# Side-chain requirements for a nanobody against a Rhodobacterales CVNH domain protein

An exposed β-strand offers backbone hydrogen bonds to any partner that can align with it, but water satisfies the same groups, so recognition also depends on the surrounding side chains. At this site on a CVNH domain-containing protein from Rhodobacterales, those side chains mix hydrophobic surface with acidic groups that are costly to bury. A nanobody (VHH) has to accommodate both. All structures and outcomes here are predictions, unsupported by any affinity measurement.

Target sequence: MQRIAMVLFAALAGSAHADGFGFETPSGNIYCNGHLQGGAVVSCSIVVRNGPVARPKPASCAGTWGHSFTVSETGPARMECLGKPPRRVGYTDKAPYGVTGEFGRITCQSERTGFQCRNASGHGFFLSRRKQTLF

Starting nanobody: QVQLQESGGGLVQAGGSLRLSCAASGSISSAHSVDWDRQAPGKQRELVATISRSGPKIYADSVKGRFTISRDNAKNTVYLQMNSLKPEDTAVYYCNAAYRISPDSLENYWGQGTQVTVSS

Predicted structure:
């Protein structure tokens, strides 16, 4: 039987970084990162965009809106309020067009028309330079 | 230095299944990623599937839902389960393990390949 917090604290010291990942689309205009431990999470950012935002900027967001999207394995995807506009990262891992990635129960598809992630609940987001959707 | 040896290829009728193995002489668990690629005669080599050290998997859309990549670190082996095979899956299949040598670069090791032939 587990002791209260001390056993959990020991495990946290070693495993928090073991399953992190990052990748980008071929042009580097969309990049994603996340983790699998404790339930998968994928967050993606688009650098250059010319289309309308998927949801109106909330009054609580003083910063940059319309660039970052996050989805967990279940439940709705959300947009993130950023302090600064995102910049290109230059990940070595790429998501070539015509592939599908599996991140726990989240699947992401890389196509020339845009990048999409969908979770087990059917929620997710689609990103391209000209279009973004929360669904 | 890591040596990779593919096995499990062969001749199979359309609709059939094969399981490819990629056995490594070095630690497969420390590889950044392990890929299965394939090359048909006269065609460019193409990615089939990837399994990353951190767990994410990638599939070419042409094989998604039919092929499954997996890793057994204790046996130092990566597998490709190929179901519902089609004649267009005919190719030499190569295992590739990538190891990080700096923040910006990976070093790749390739196997010799195993032939998969799917007859109609």
């Amino acid at each position: 039987m587990q002791r209260i917090a001390m056993v959990l604290f020991a495990a946290l010291a070693g495993s928090a970084h073991a399953d992190g990942f990052g990748f980008e689309t071929p042009s580097g205009n969309i990049y994603c990162n996340g983790h699998l431990q404790g339930g998968a999470v994928v967050s993606c950012s688009i650098v250059v965009r010319n289309g309308p935002v998927a949801r109106p900027k909330p009054a609580s967001c003083a910063g940059t809106w319309g660039h970052s999207f996050t989805v967990s394995e279940t439940g709705p995807a959300r947009m993130e309020c950023l302090g600064k506009p995102p910049r290109r990262v230059g990940y070595t891992d790429k998501a070539p067009y015509g592939v599908t990635g599996e991140f726990g129960r989240i699947t992401c598809q890389s196509e020339r028309t845009g990048f999409q992630c969908r979770n087990a609940s059917g929620h997710g987001f689609f990103l391209s330079r000209r279009k973004q959707t929360l669904f | 230095q890591v040596q990779l040896q593919e096995s499990g290829g062969g001749l199979v009728q359309a609709g059939g299944s094969l399981r490819l193995s990629c056995a490594a002489s070095g630690s497969i668990s420390s590889a950044h990623s392990v890929d299965w690629d394939r090359q048909a005669p006269g065609k460019q080599r193409e990615l089939v599937a990837t399994i990353s050290r951190s767990g994410p998997k990638i599939y070419a859309d042409s094989v998604k839902g039919r092929f499954t990549i997996s890793r057994d670190n204790a046996k130092n082996t990566v597998y490709l389960q190929m179901n519902s095979l089609k004649p267009e899956d005919t190719a030499v299949y190569y295992c590739n393990a990538a190891y990080r040598i700096s923040p910006d670069s990976l070093e790749n090791y390739w196997g010799q390949g195993t032939q998969v032939t799917v007859s109609s």

Residues are numbered sequentially along each chain, without an antibody numbering scheme. In the starting model, binder K57, Y59 and D61 pair backbone to backbone with target E102, T100 and G98, respectively. Binder P56 rests against target F21, L36 and F103, while binder H32 and R100 hydrogen-bond to target loop residues D93 and T92, respectively. Each candidate is made from the running best and compared with it.

## 1. S52→F

S52→F, in CDR2, comes out ahead of the starting design in the prediction and becomes the running best. The serine has no stable target contact, whereas the phenylalanine lies against target D93. The larger side chain plausibly bridges a gap to that loop, although the binder also shifts position, which may contribute.

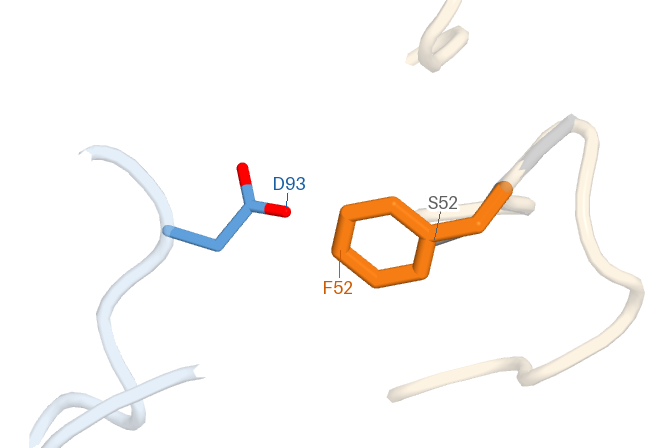
S52→F is shown with target D93, with the old side chain in gray, the new one in orange and the target residue in blue. Dashes in these pictures mark polar contacts in a single prediction; the discussion ignores those that don't recur across predictions.

## 2. P56→A

With P56→A in CDR2, the candidate underperforms in silico, and proline stays. Proline contacts target F21, L36 and F103, but alanine reaches only F103. Poorer coverage of this hydrophobic patch is a likely cost, as is losing the ring that restrains the binder's backbone.

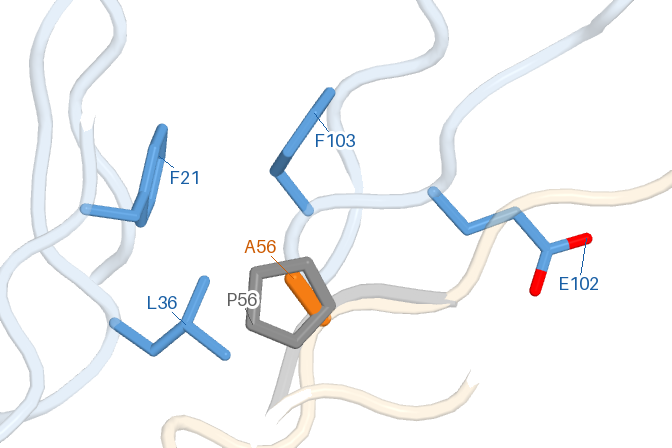
P56→A is shown with target F21, L36, E102 and F103.

## 3. D104→R

The CDR3 mutation D104→R outperforms the running best in silico and is carried forward with F52. Both side chains only graze target T92, and the pose changes, so direct contacts do not explain the gain. Replacing a negative charge with a positive one may suit this acidic site at longer range.

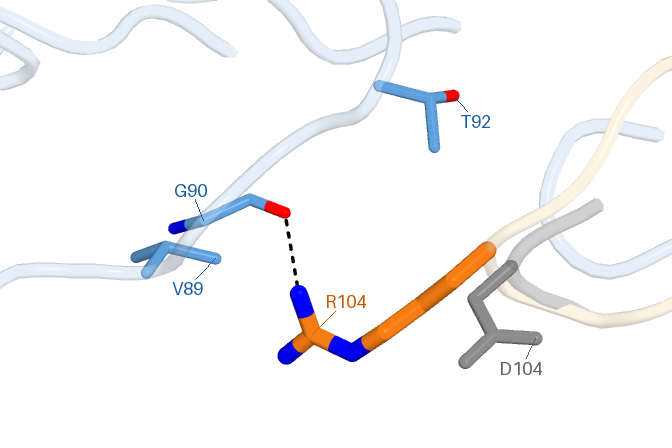
D104→R is shown with target V89, G90 and T92, with the old binder superimposed on the new pose.

## 4. S27→R

S27→R, in CDR1, comes out about level in the prediction and is not retained. The binder moves, but neither residue holds a contact with the target. Added positive charge is apparently not enough in itself to improve the design.

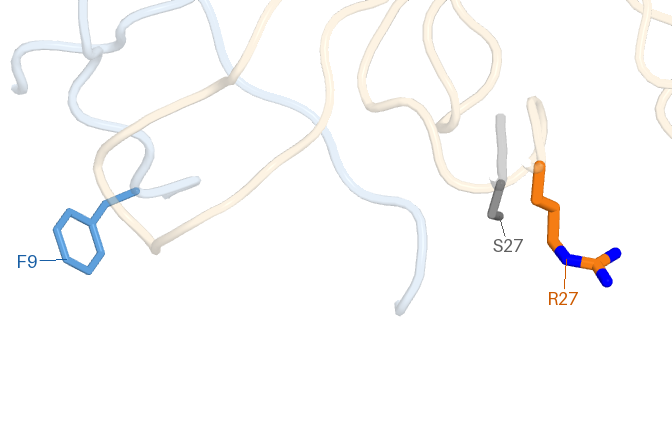
S27→R is shown with target F9.

## 5. Y59→N

The prediction puts Y59→N, in CDR2, far behind the running best, so tyrosine remains. The backbone hydrogen bond to target T100 survives, but the packing against target E102 disappears. This suggests that the broad tyrosine ring supplies something that strand pairing and a short amide cannot.

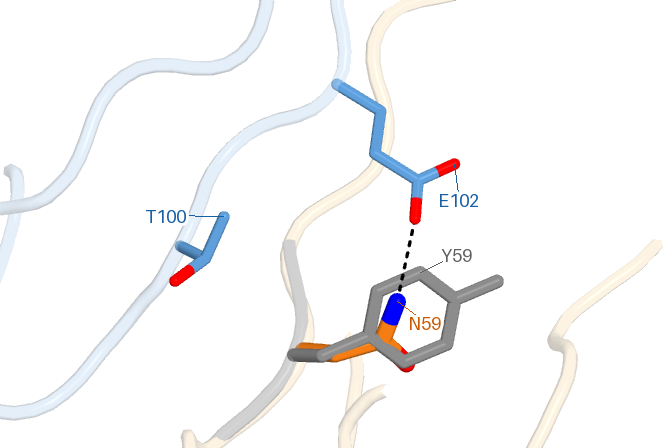
Y59→N is shown with target T100 and E102.

## 6. Y59→W

Y59→W underperforms in silico and is set aside. Tryptophan keeps the backbone bond to target T100 and the contact with E102, and adds packing against T100. Its neighbours change, however: binder I58 leaves target V99 for T100 and G101, and binder K64 loses its contact with target T100. The bulkier ring may cost more in disturbed packing than it adds.

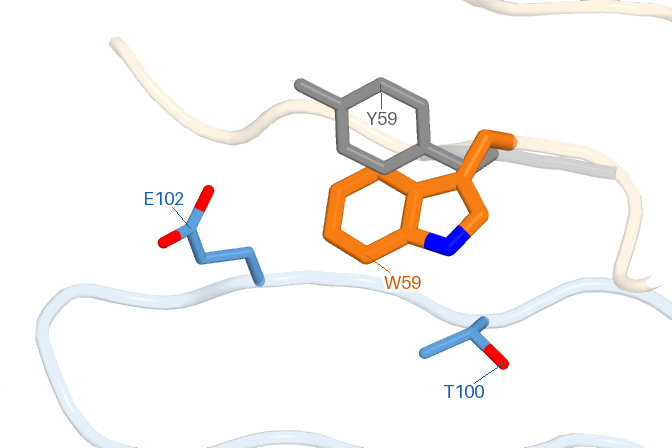
Y59→W is shown with target T100 and E102.

## 7. I58→V

Shortening a CDR2 side chain with I58→V brings the candidate out ahead in the prediction, and V58 joins F52 and R104 in the running best. Both residues sit against target V99, so the gain involves no new partner at this position. The pose does adjust, and valine, still β-branched but one carbon smaller, may let the paired strands settle more comfortably.

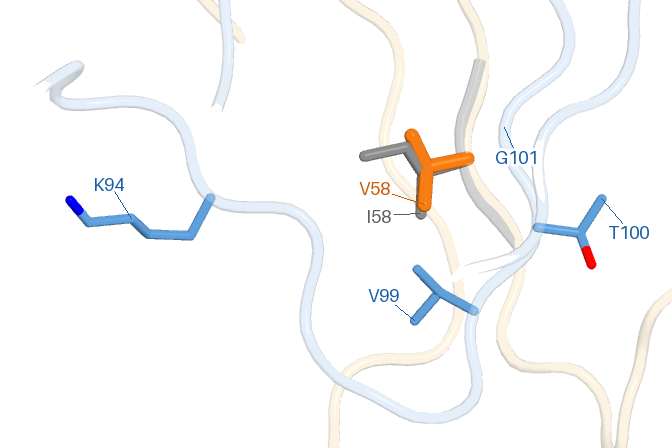
I58→V is shown with target K94, V99, T100 and G101.

## 8. H32→D

H32→D, in CDR1, underperforms by a wide margin in silico and is discarded. Histidine both hydrogen-bonds to target D93 and packs against it, whereas the aspartate variant has no reliably predicted binding mode. A likely reason is that a hydrogen-bond donor gives way to a carboxylate, which would repel the target's aspartate.

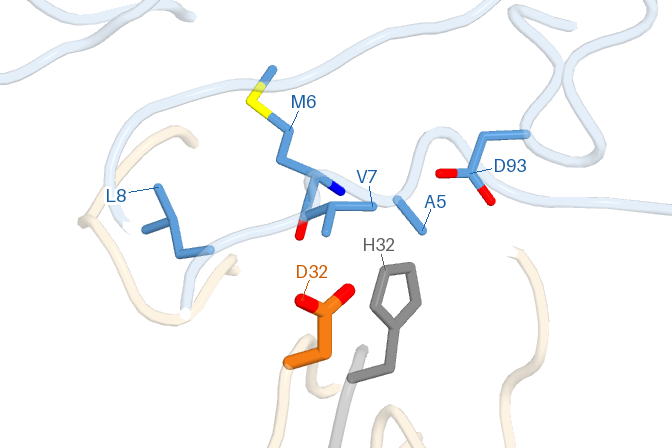
H32→D is shown with target A5, M6, V7, L8 and D93.

## 9. F52→N/P56→L

The CDR2 pair F52→N/P56→L comes out far behind in the prediction, and neither mutation is kept. In the running best, binder F52 meets target D93 and binder P56 covers the hydrophobic patch. The double mutant cannot be placed with confidence. Losing the aromatic ring, the proline's shape or both could be responsible, and this candidate cannot separate them.

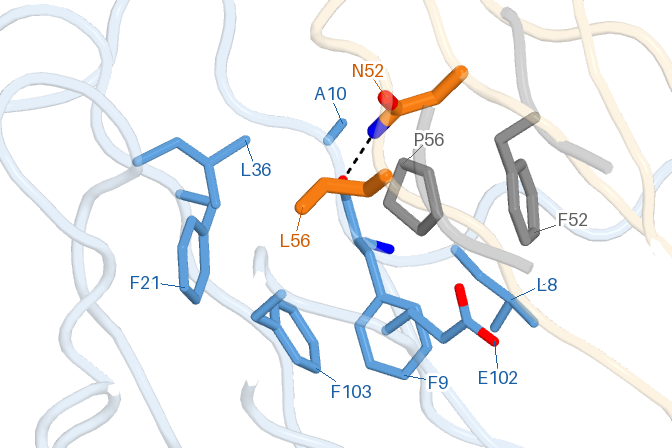
F52→N/P56→L is shown with target L8, F9, A10, F21, L36, E102 and F103.

## 10. K57→S

In silico, the CDR2 mutation K57→S underperforms severely, so lysine is retained. Lysine pairs with target E102 through the backbone, a bond that serine could also make in principle, yet the variant has no dependable pose. That contact alone does not explain the loss. The positive charge may matter near the target's acidic groups, or serine may support the strand conformation less well.

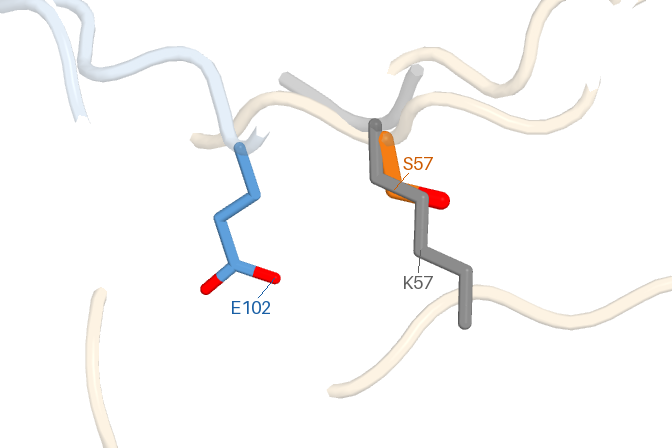
K57→S is shown with target E102, with the variant superimposed on the earlier design's pose.

## 11. P56→N

P56→N falls far behind in the prediction and is dropped. Where proline nestles against target F21, L36 and F103, asparagine leaves the whole placement uncertain. A polar amide is probably a poor match for these nonpolar residues and, like alanine, it releases the backbone restraint.

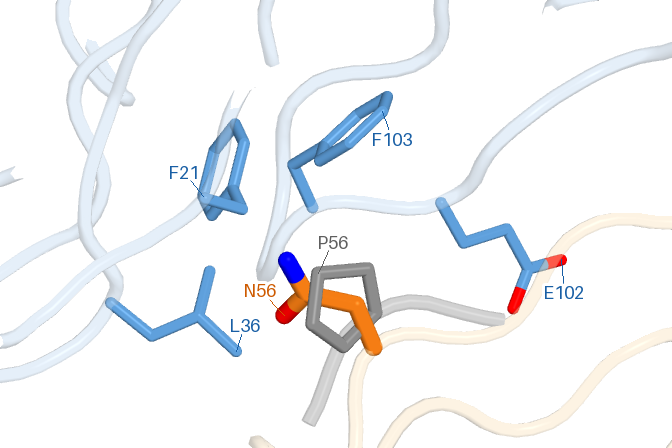
P56→N is shown with target F21, L36, E102 and F103, with the variant overlaid on the earlier design's pose.

## 12. F52→S/P103→A

Combining CDR2 and CDR3 mutations in F52→S/P103→A gives a candidate that underperforms heavily in silico, leaving the running best unchanged. The ring that meets target D93 is removed, and no trustworthy pose emerges. That is consistent with the earlier advantage of phenylalanine over serine. However, binder P103 may shape CDR3 despite having no lasting target contact, so the loss cannot be assigned to either mutation alone.

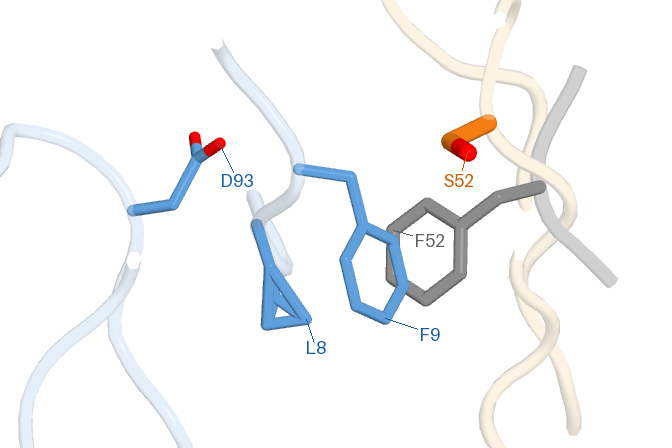
F52→S is shown with target L8, F9 and D93.

## 13. G55→P

G55→P, in CDR2, comes out far behind in the prediction and is not adopted. Glycine only brushes target L36, yet the proline variant cannot be positioned reliably. So slight a contact hardly accounts for the result. Glycine may instead permit a backbone turn, just before binder P56, that proline cannot adopt.

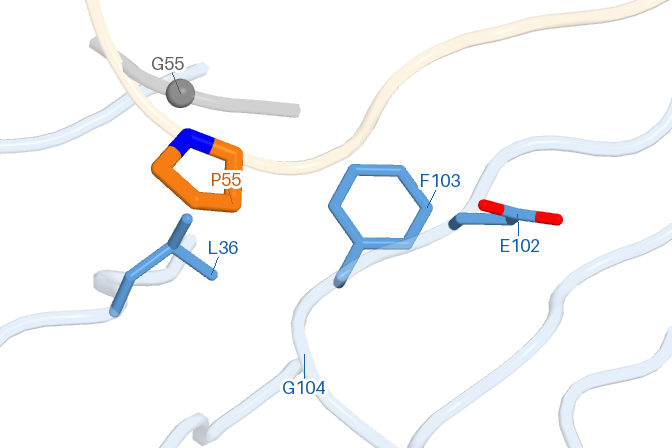
G55→P is shown with target L36, E102, F103 and G104, with the variant superimposed on the earlier design's pose.

## 14. Y59→L/S105→V

The candidate carrying Y59→L/S105→V underperforms in silico, and both mutations are set aside. Leucine preserves the backbone bond to target T100 but loses the packing against E102. In CDR3, valine gives up the serine's faint contact with target T92, while binder K64 in the framework gains a hydrogen bond to target T100. The missing E102 contact echoes Y59→N, although a contribution from S105→V cannot be excluded.

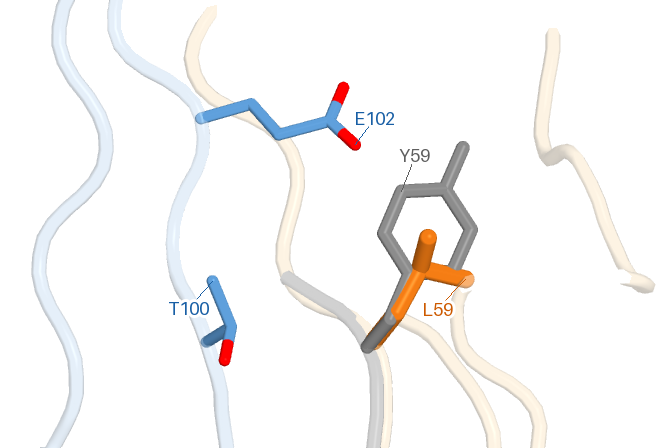
Y59→L is shown with target T100 and E102.

## 15. G55→V

With G55→V, the design lands far behind in the prediction, and glycine stays. In place of a complex in which glycine skims target L36, there is no well-defined binding mode. Valine and proline both add bulk and restrict backbone angles, which supports the inference that this position needs glycine's small size or conformational freedom.

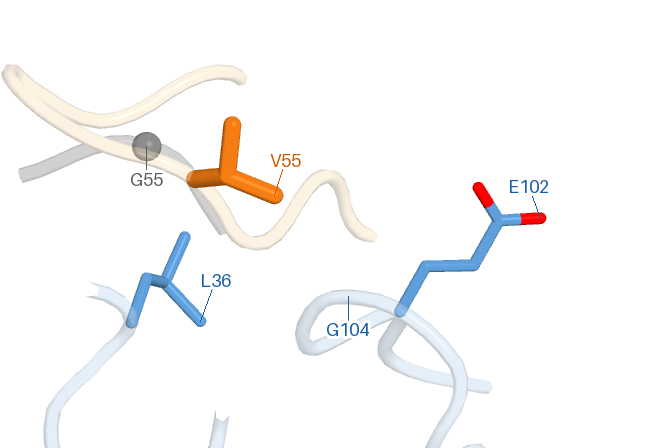
G55→V is shown with target L36, E102 and G104, with the variant overlaid on the earlier design's pose.

## 16. P56→M

P56→M underperforms greatly in silico and is not carried forward. Methionine still contacts target F21 and F103 but loses L36. Taken with the alanine and asparagine variants, this suggests that hydrophobicity is insufficient, and that proline's compact, rigid ring both fits the patch and sets the course of the backbone.

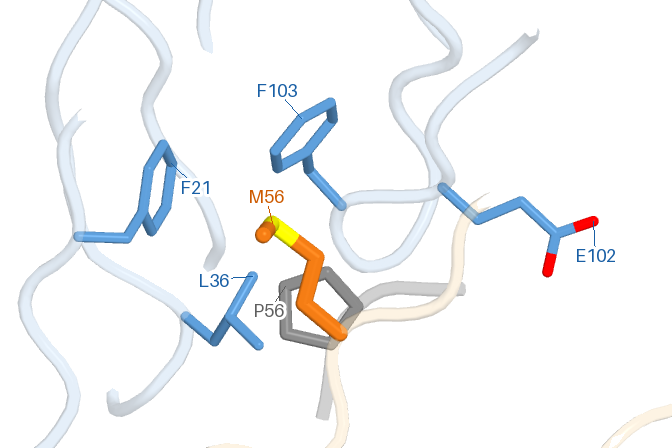
P56→M is shown with target F21, L36, E102 and F103.

## 17. S33→K/S54→T

S33→K/S54→T comes out ahead in the prediction and becomes the running best. In CDR1, S33 has no persistent target contact, while lysine lightly touches target D93. In CDR2, S54 by this stage only grazes target G20, F21 and L36, while threonine packs against target D19, as the serine does in the starting model. Charge complementarity from lysine and packing from threonine's extra methyl group are both plausible, but neither mutation is tested alone.

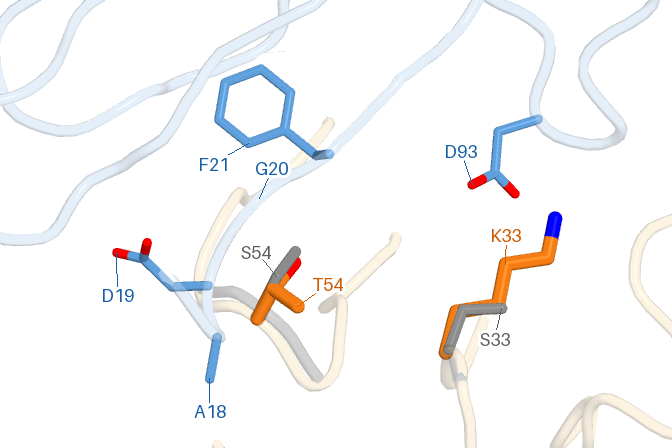
S33→K/S54→T is shown with target A18, D19, G20, F21 and D93.

## The resulting design and what the site favors

The best design overall carries S33→K/S52→F/S54→T/I58→V/D104→R and comes out far ahead of the starting nanobody in the prediction.

Final nanobody: QVQLQESGGGLVQAGGSLRLSCAASGSISSAHKVDWDRQAPGKQRELVATIFRTGPKVYADSVKGRFTISRDNAKNTVYLQMNSLKPEDTAVYYCNAAYRISPRSLENYWGQGTQVTVSS

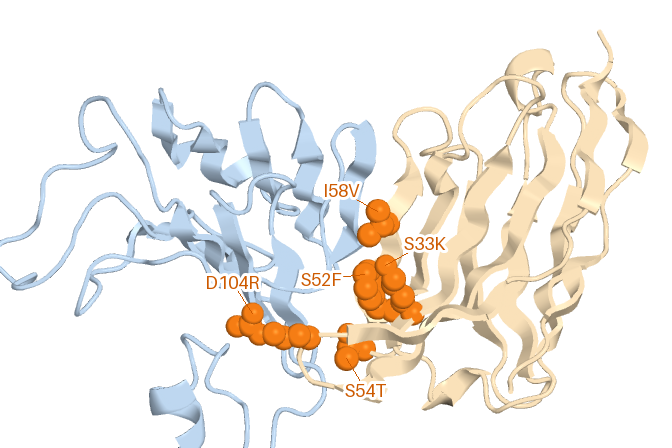
The whole final complex is shown with the target in pale blue, the binder in pale orange and the side chains that differ from the start as orange spheres.

The final interface is modelled with confidence. Binder K57, Y59 and D61 retain their backbone pairing with the target strand, and binder R100 keeps its hydrogen bond to target T92. The framework also takes part: binder K64 lies against target T100 and now forms a salt bridge with E102, while binder D61 contacts target G98 and V99 and hydrogen-bonds to T100. D61 also sits near the like-charged target E111, but no candidate tests whether this is a cost.

The predictions favor a binder that preserves this strand pairing and supports it with closely fitting CDR2 side chains. That means glycine at 55, proline at 56 against target F21, L36 and F103, lysine at 57, a compact valine at 58 against target V99, and tyrosine at 59 against target E102. At target D93, they favor a hydrogen-bonding histidine at binder position 32 and an aromatic ring at 52. Binder K33 and T54 are favored as a pair, and arginine is preferred to aspartate at 104, although an arginine at 27, without a target contact, brings no clear benefit.

The changes to avoid, according to the same predictions, are an acidic residue facing target D93, added bulk or rigidity at binder position 55, replacement of P56 even by another hydrophobic residue, serine in place of K57, and either a smaller or a larger substitute for Y59.